# Side-chain substitutions in a minibinder for ribosomal protein uS15

The target is bacterial small ribosomal subunit protein uS15.

Target sequence: MSLDKGTKEEITKKFQLHEKDTGSADVQIAILTEHITELKEHLKRSPKDQNSRLALLKLVGQRRKLLEYLNSTDTERYKNLIARLNLRK

Starting binder sequence: SEEETDRAIAILKKYLRLLEEGGPAFDLFKEAFFELIDEGIELSDDVLSAFGHKVEEMEELHERGEEEEVRKIAISVLKEAIRLFEEERRRENQ

The two are predicted to dock like this:
Amino acid sequence: MSLDKGTKEEITKKFQLHEKDTGSADVQIAILTEHITELKEHLKRSPKDQNSRLALLKLVGQRRKLLEYLNSTDTERYKNLIARLNLRK
Amino acid sequence: SEEETDRAIAILKKYLRLLEEGGPAFDLFKEAFFELIDEGIELSDDVLSAFGHKVEEMEELHERGEEEEVRKIAISVLKEAIRLFEEERRRENQ
């Protein structure tokens, strides 16, 4: 299950570092976080959907890699993003 | 809840034993995660990250037939998840 275009656009505008930013770590992590939330809710209704279960694992891994990258390169941005997305550690 | 945390640890220990006994490593790793979901256990971001961190590496190793490398990683992840749940229990008791 993938995010629709309108949702991605809304998230991009909220997290972009500047008006033309469509690919920064902040934007990518925010999009992944919404996608993970949507998959978690989908799996409550369809827990045996094997493709969605595997996708959830992969998206969480991708988000962790980007978060580790952001924390290593700009800890203040990392802290701000973690707070905005209500993520811990 | 303390009951939910105890169930999660029991599930993870079950799959840890199956992994150590030589069962199909990538399948057992995925089944451990899926059973936590099926049982309605709330997964913190730390637990989700532990499971997700190595999944692409394990999948690639599995596709190459590197079963024992997958097993080592899967065991490591399940042990970390147990530790994270044990930390949650300790905080809940304070």
């Amino acid at each position: 299950m993938s995010l629709d275009k309108g949702t991605k656009e809304e998230i991009t505008k909220k997290f972009q570092l500047h008006e033309k930013d469509t690919g920064s770590a902040d934007v990518q992590i925010a999009i992944l976080t919404e996608h993970i939330t949507e998959l978690k809710e989908h799996l409550k209704r369809s827990p045996k959907d094997q493709n969605s279960r595997l996708a959830l694992l992969k998206l969480v891994g991708q988000r962790r890699k980007l978060l580790e990258y952001l924390n290593s390169t700009d800890t203040e941005r990392y802290k701000n993003l973690i707070a905005r997305l209500n993520l811990r550690k | 809840s303390e009951e939910e945390t105890d169930r999660a640890i029991a599930i993870l220990k079950k799959y840890l034993r199956l992994l150590e006994e030589g069962g199909p490593a990538f399948d057992l790793f995925k089944e451990a995660f899926f059973e936590l979901i099926d049982e309605g256990i709330e997964l913190s971001d730390d637990v989700l990250s532990a499971f997700g961190h190595k999944v692409e590496e394990m999948e690639e190793l599995h596709e190459r037939g590197e079963e024992e490398e997958v097993r080592k990683i899967a065991i490591s992840v399940l042990k970390e998840a147990i530790r994270l749940f044990e930390e949650e229990r300790r905080r809940e008791n304070q």

None of these binders has been made or tested; all structures and binding effects are predictions.

## Binder helices 2 and 3 and their neighbors

The first variant, Lys30→Phe, replaces a helix 2 lysine that grazes target Leu54. Predicted binding moves downward from that of the starting design, which remains the parent sequence, the best so far. The variant cannot be placed reliably on the target, so its contacts offer no explanation.

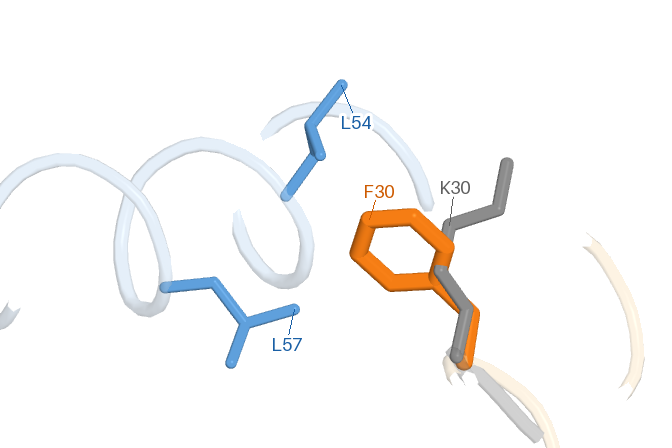
Lys30→Phe is overlaid on the parent's pose, with the old side chain gray, the new one orange, and target Leu54 and Leu57 blue. Each close-up shows one of several predicted models, with close polar atoms joined by dashes; only those that persist from model to model count as bonds in the text.

Phe51→Tyr + His53→Phe changes a helix 3 residue brushing target Leu57 and a loop residue resting on target Arg64. In this variant, the modelled interaction is preserved. Tyr51 settles against target Leu57, Phe53 meets target Arg64 and Glu68, and binder Glu42 pairs with target Lys40. These extra contacts apparently add little, and neither substitution is kept.

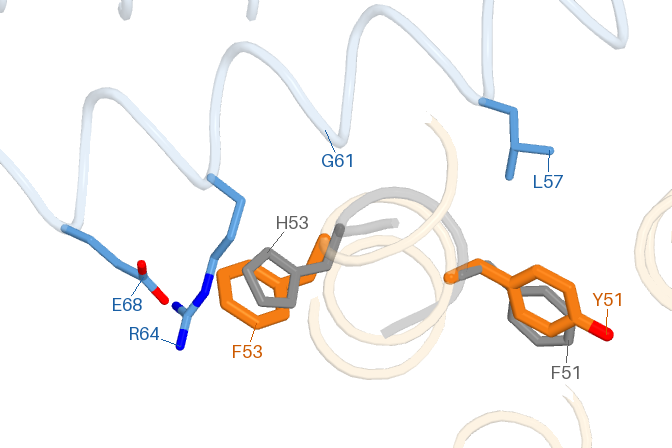
Phe51→Tyr + His53→Phe is shown with target Leu57, Gly61, Arg64 and Glu68.

Phe29→Glu + Ala50→Leu replaces a helix 2 ring lightly touching target Leu57 and a helix 3 alanine with no steady partner. The result is a looser predicted binder than the parent sequence, which stands. Its placement is uncertain. A charge near leucine may be unfavorable, but either substitution could be responsible.

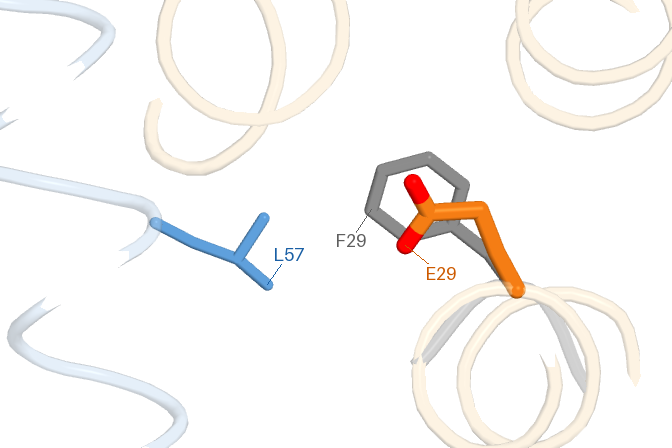
Phe29→Glu is overlaid on the parent's pose beside target Leu57.

Phe34→Trp enlarges a helix 2 ring lying against target Arg53. Estimated affinity is close to that of the parent sequence, which is retained. Trp34 contacts target Gln50 as well as Arg53, and binder Glu56 hydrogen-bonds to target Gln62. The site seems to accept bulk without rewarding it.

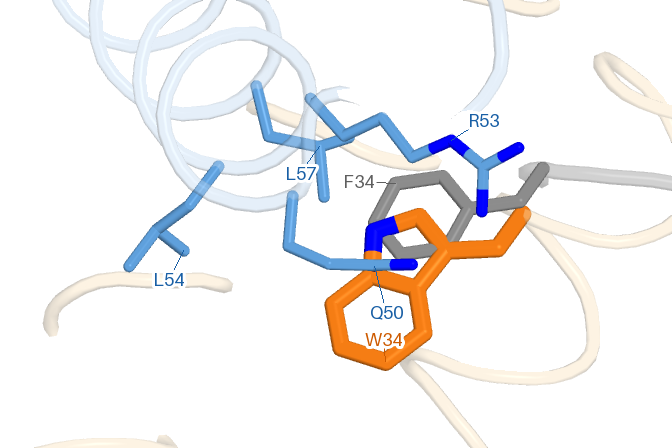
Phe34→Trp is shown with target Gln50, Arg53, Leu54 and Leu57.

In helix 3, Leu48→Phe + Gly52→Tyr alters a leucine set against target Val60 and a glycine skimming target Leu57 and Gly61. Predicted binding declines, and the pair is dropped. No dependable arrangement emerges; one or both rings may crowd the target helix.

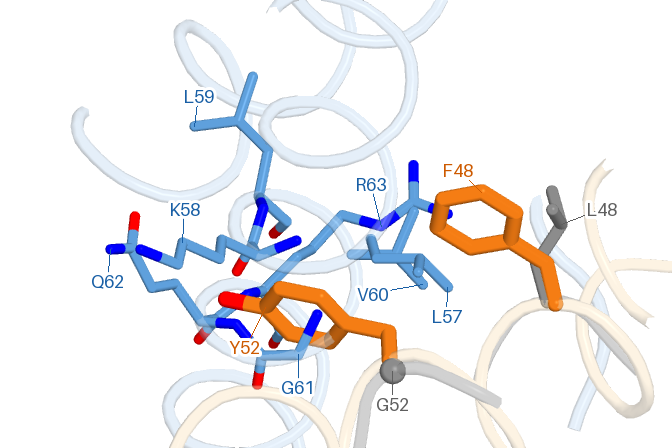
Leu48→Phe + Gly52→Tyr is overlaid on the parent's pose along target Leu57 through Arg63.

Phe34→Ser + Glu56→Tyr removes the ring on target Arg53 and a helix 4 carboxylate in faint contact with target Gln62 and Lys65. The computed interaction holds level, leaving the parent sequence unchanged. Ser34 touches and hydrogen-bonds to target Arg53, while Tyr56 lies against target Lys58 and hydrogen-bonds to Gln62. These contacts, with a hydrogen bond from binder His53 to target Arg64, may offset the missing ring.

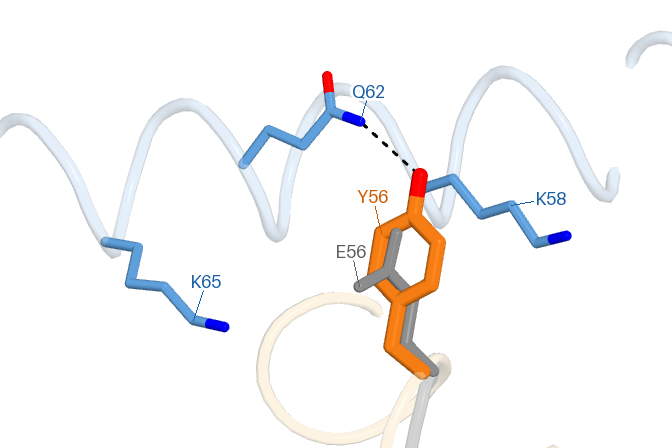
Glu56→Tyr is shown with target Lys58, Gln62 and Lys65.

## Around the target's lysines and arginines

Asp46→Glu lengthens a helix 3 side chain that just reaches target Arg88 and Lys89. The variant is predicted to bind as tightly as the parent sequence and is not adopted. Glu46 only grazes target Arg88, probably too little to matter.

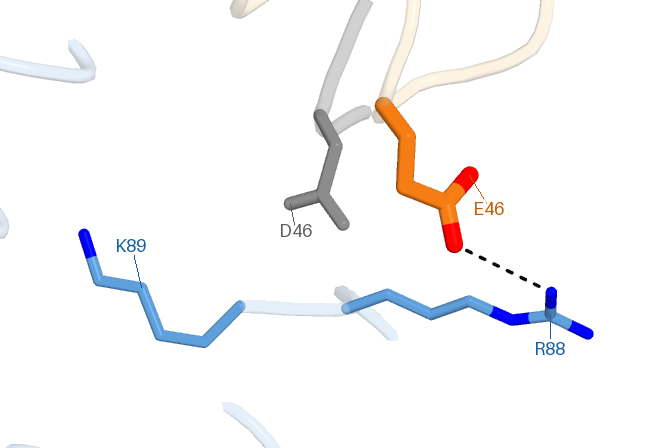
Asp46→Glu is shown with target Arg88 and Lys89.

Leu43→Phe changes a loop residue in marginal contact with target Lys40. Estimated affinity is similar, so the parent sequence stays. The ring finds no steady partner, which may explain the result, although binder Phe34 gains contact with target Gln50 and binder Glu56 hydrogen-bonds to target Gln62.

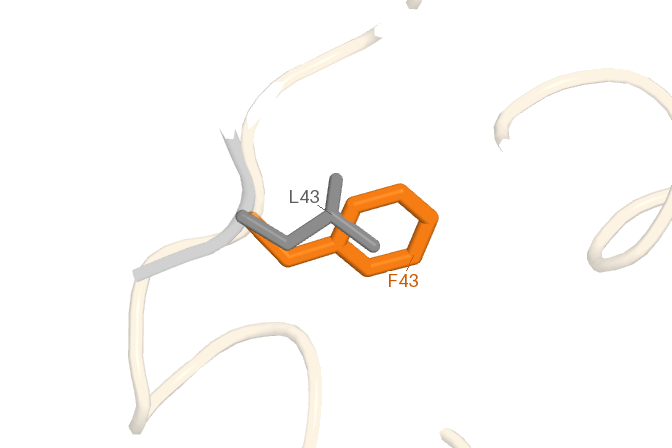
Leu43→Phe is shown with no target residue near enough to draw.

Asp38→Glu extends a helix 2 residue that forms salt bridges with target Lys48 and Arg53. Predicted binding moves upward, and this variant becomes the parent sequence. Glu38 keeps the bridge to target Arg53 and now rests against Lys48. Its extra methylene plausibly allows a better fit while preserving the charge.

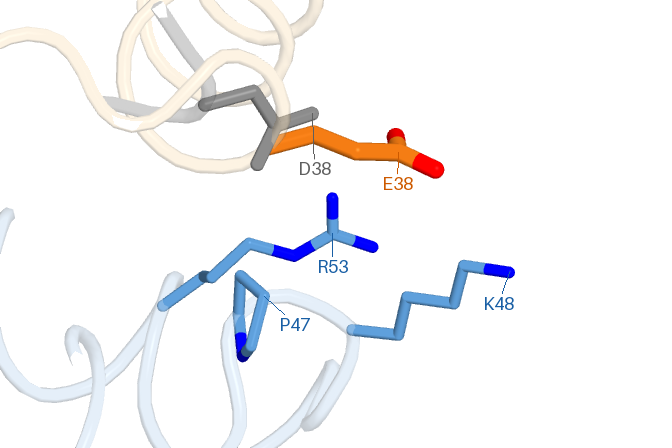
Asp38→Glu is shown with target Pro47, Lys48 and Arg53.

Glu38→Met + Ser49→Glu replaces that glutamate and a helix 3 serine brushing target Val60 and Arg64. In this variant, the modelled interaction is weakened, and neither substitution is kept. Met38 contacts target Pro47, Lys48 and Arg53 but cannot form a salt bridge. Glu49 gains one with target Arg64, yet binder Asp45 loses its bridge to target Arg63, and binder Leu43 its backbone hydrogen bond to target Lys40. The losses may outweigh the gain.

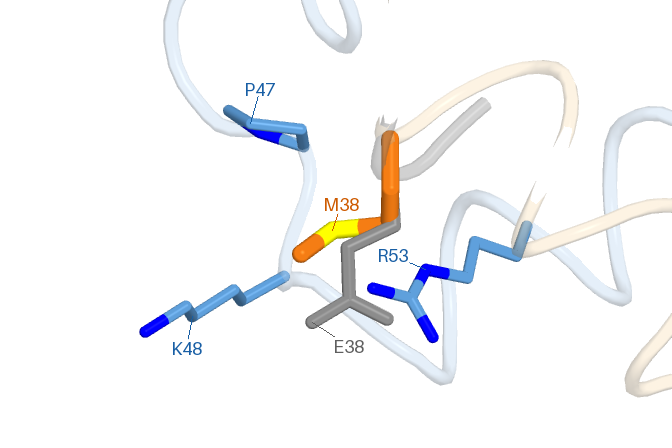
Glu38→Met is shown with target Pro47, Lys48 and Arg53.

## The target's nonpolar patch and its charged surroundings

Leu48→Val shortens the helix 3 side chain now lodged against target Lys40 and Val60. The result is a looser predicted binder, with no reliable bound position, and Leu48 stays. Valine may fall short of the target, and its β-branching suits helices less well.

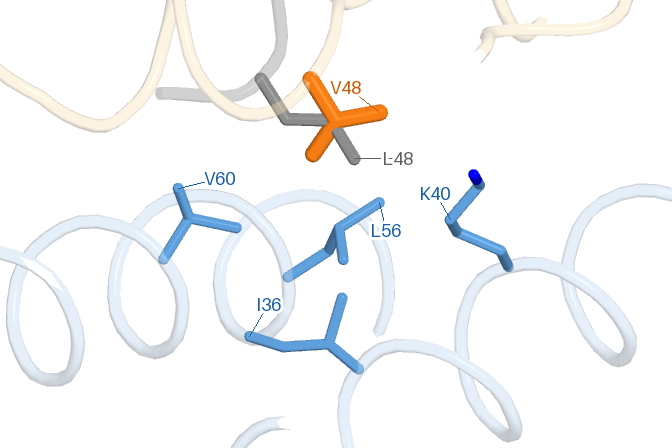
Leu48→Val is shown with target Ile36, Lys40, Leu56 and Val60.

Val55→Phe enlarges a helix 4 residue touching target Leu57. Estimated affinity is higher than that of the parent sequence, and the substitution is carried forward. Phe55 spreads across target Leu54, Leu57 and Lys58. This broader packing probably outweighs two losses: the backbone hydrogen bond from binder Leu43 to target Lys40, and the salt bridge from binder Glu59 to target Lys58.

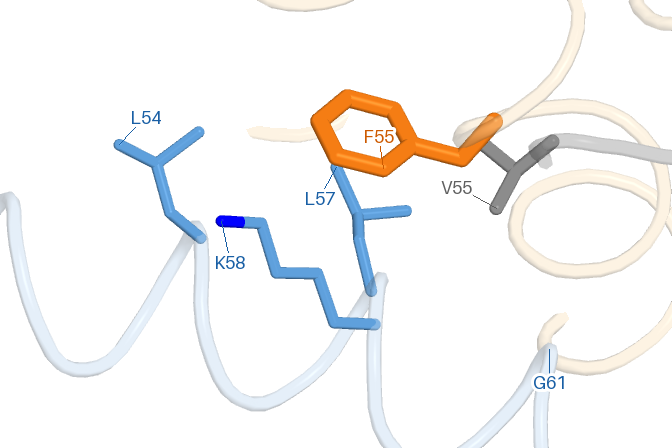
Val55→Phe is shown with target Leu54, Leu57, Lys58 and Gly61.

His53→Glu puts a negative charge at the loop position resting on target Arg64. Predicted binding shows no clear shift, and the parent sequence stands. Glu53 still contacts target Arg64 but approaches the like-charged Glu68. Binder Ser49 loses a backbone hydrogen bond to target Arg64, while binder Asp46 pairs with target Arg88 and binder Ile37 meets target Arg53. These effects may cancel.

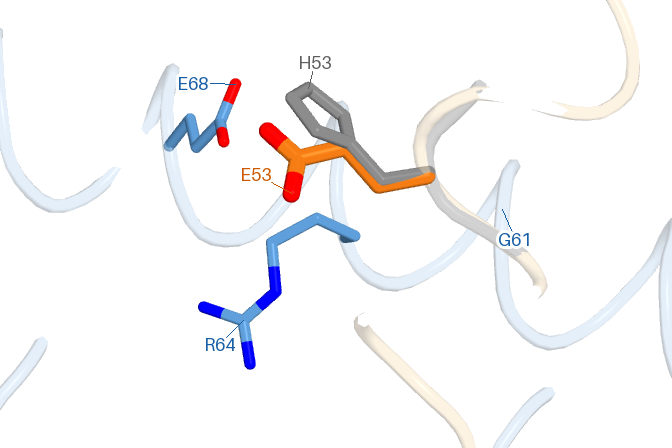
His53→Glu is shown with target Gly61, Arg64 and Glu68.

Glu38→Asn + Gly52→Ser changes the glutamate paired with target Arg53 and the glycine skimming target Leu57 and Gly61. The computed interaction is greatly weakened, and the pair is discarded. The bound geometry is unresolved. Lost charge, crowding at position 52, or both could be responsible.

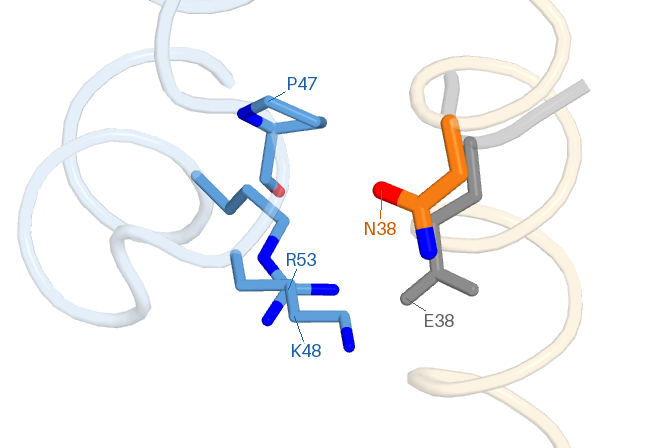
Glu38→Asn is shown with target Pro47, Lys48 and Arg53.

Glu88→Tyr alters a helix 5 residue with no lasting target contact. The variant is expected to bind as tightly as the parent sequence and is not kept. Tyr88 also lacks a partner, suggesting a peripheral position. Elsewhere, binder Ile37, Leu43 and His53 gain contacts with target Arg53, Lys40 and Glu68, respectively, without evident benefit.

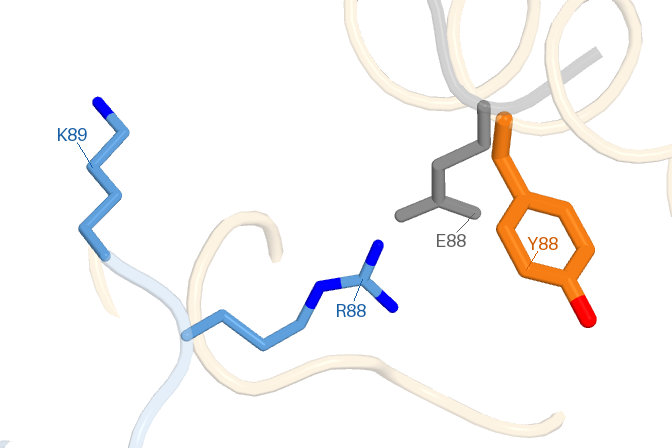
Glu88→Tyr is shown with target Arg88 and Lys89.

Phe33→Met replaces a helix 2 ring spanning target Leu56 and Leu57. Estimated affinity is lower than that of the parent sequence, so Phe33 stays. Met33 retains only the contact with target Leu57, suggesting that a broad ring covers this patch better than a flexible chain.

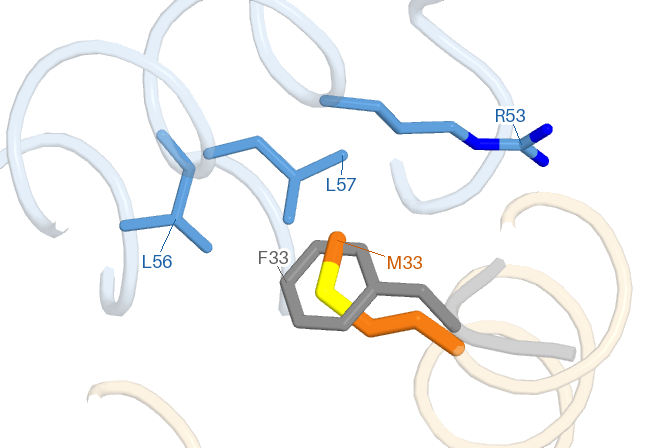
Phe33→Met is shown with target Arg53, Leu56 and Leu57.

Asp45→Glu + His53→Trp changes a helix 3 aspartate that pairs with target Arg63 and touches Leu87, along with the loop histidine on target Arg64. Predicted binding moves sharply upward, and both substitutions are kept. The new residues keep the same partners. Elsewhere, binder Phe29 settles on target Leu57, binder Glu42 pairs with target Lys44, and binder Leu43 regains its backbone hydrogen bond to target Lys40. The whole interface may seat better, but neither substitution can be credited alone.

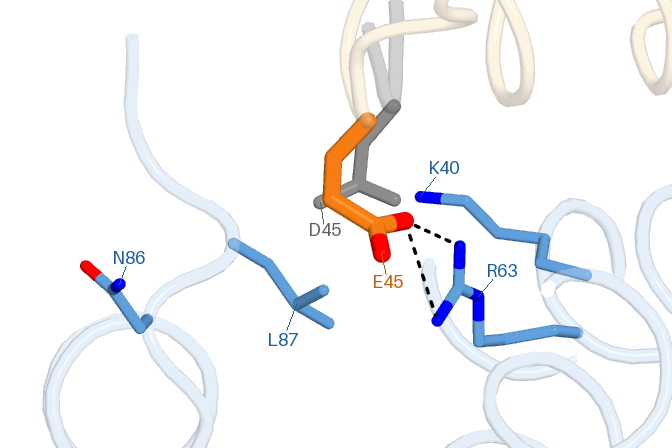
Asp45→Glu is shown with target Lys40, Arg63, Asn86 and Leu87.

## The interface as a whole

The best design carries Asp38→Glu + Asp45→Glu + His53→Trp + Val55→Phe. Its interface is modelled with confidence, and its predicted binding is far stronger than that of the starting design.

Final binder sequence: SEEETDRAIAILKKYLRLLEEGGPAFDLFKEAFFELIEEGIELSEDVLSAFGWKFEEMEELHERGEEEEVRKIAISVLKEAIRLFEEERRRENQ

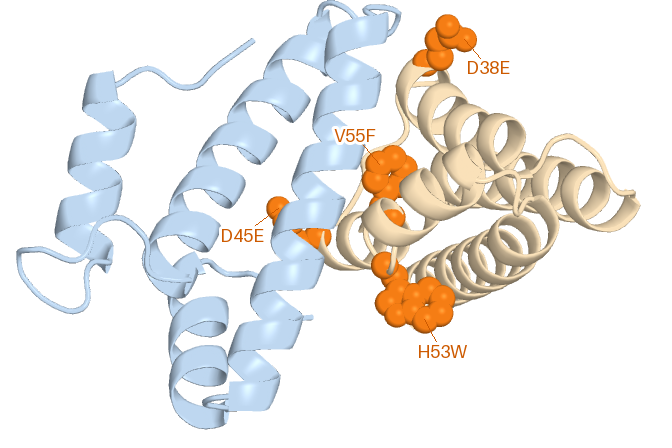
The final complex shows the target in pale blue, the binder in pale orange, and side chains that differ from the start as orange spheres.

The predictions favor nonpolar coverage of target Leu56, Leu57 and Val60, supplied by phenylalanines at binder positions 33 and 55 and leucine at 48. Around this patch they favor carboxylates facing basic residues: binder Glu38 with target Arg53 and binder Glu45 with target Arg63, accompanied by binder Glu42, Glu56 and Glu59 with target Lys44, Lys65 and Lys58. Binder Trp53 against target Arg64 is favored together with Glu45, although their separate contributions are unknown.

Binder positions 34, 46 and 88 appear tolerant of the substitutions tried. The predictions argue against phenylalanine at 30, methionine at 33 and valine at 48. Less certainly, because the evidence comes from paired substitutions, they favor keeping the ring at 29, the negative charge at 38 and the small glycine at 52.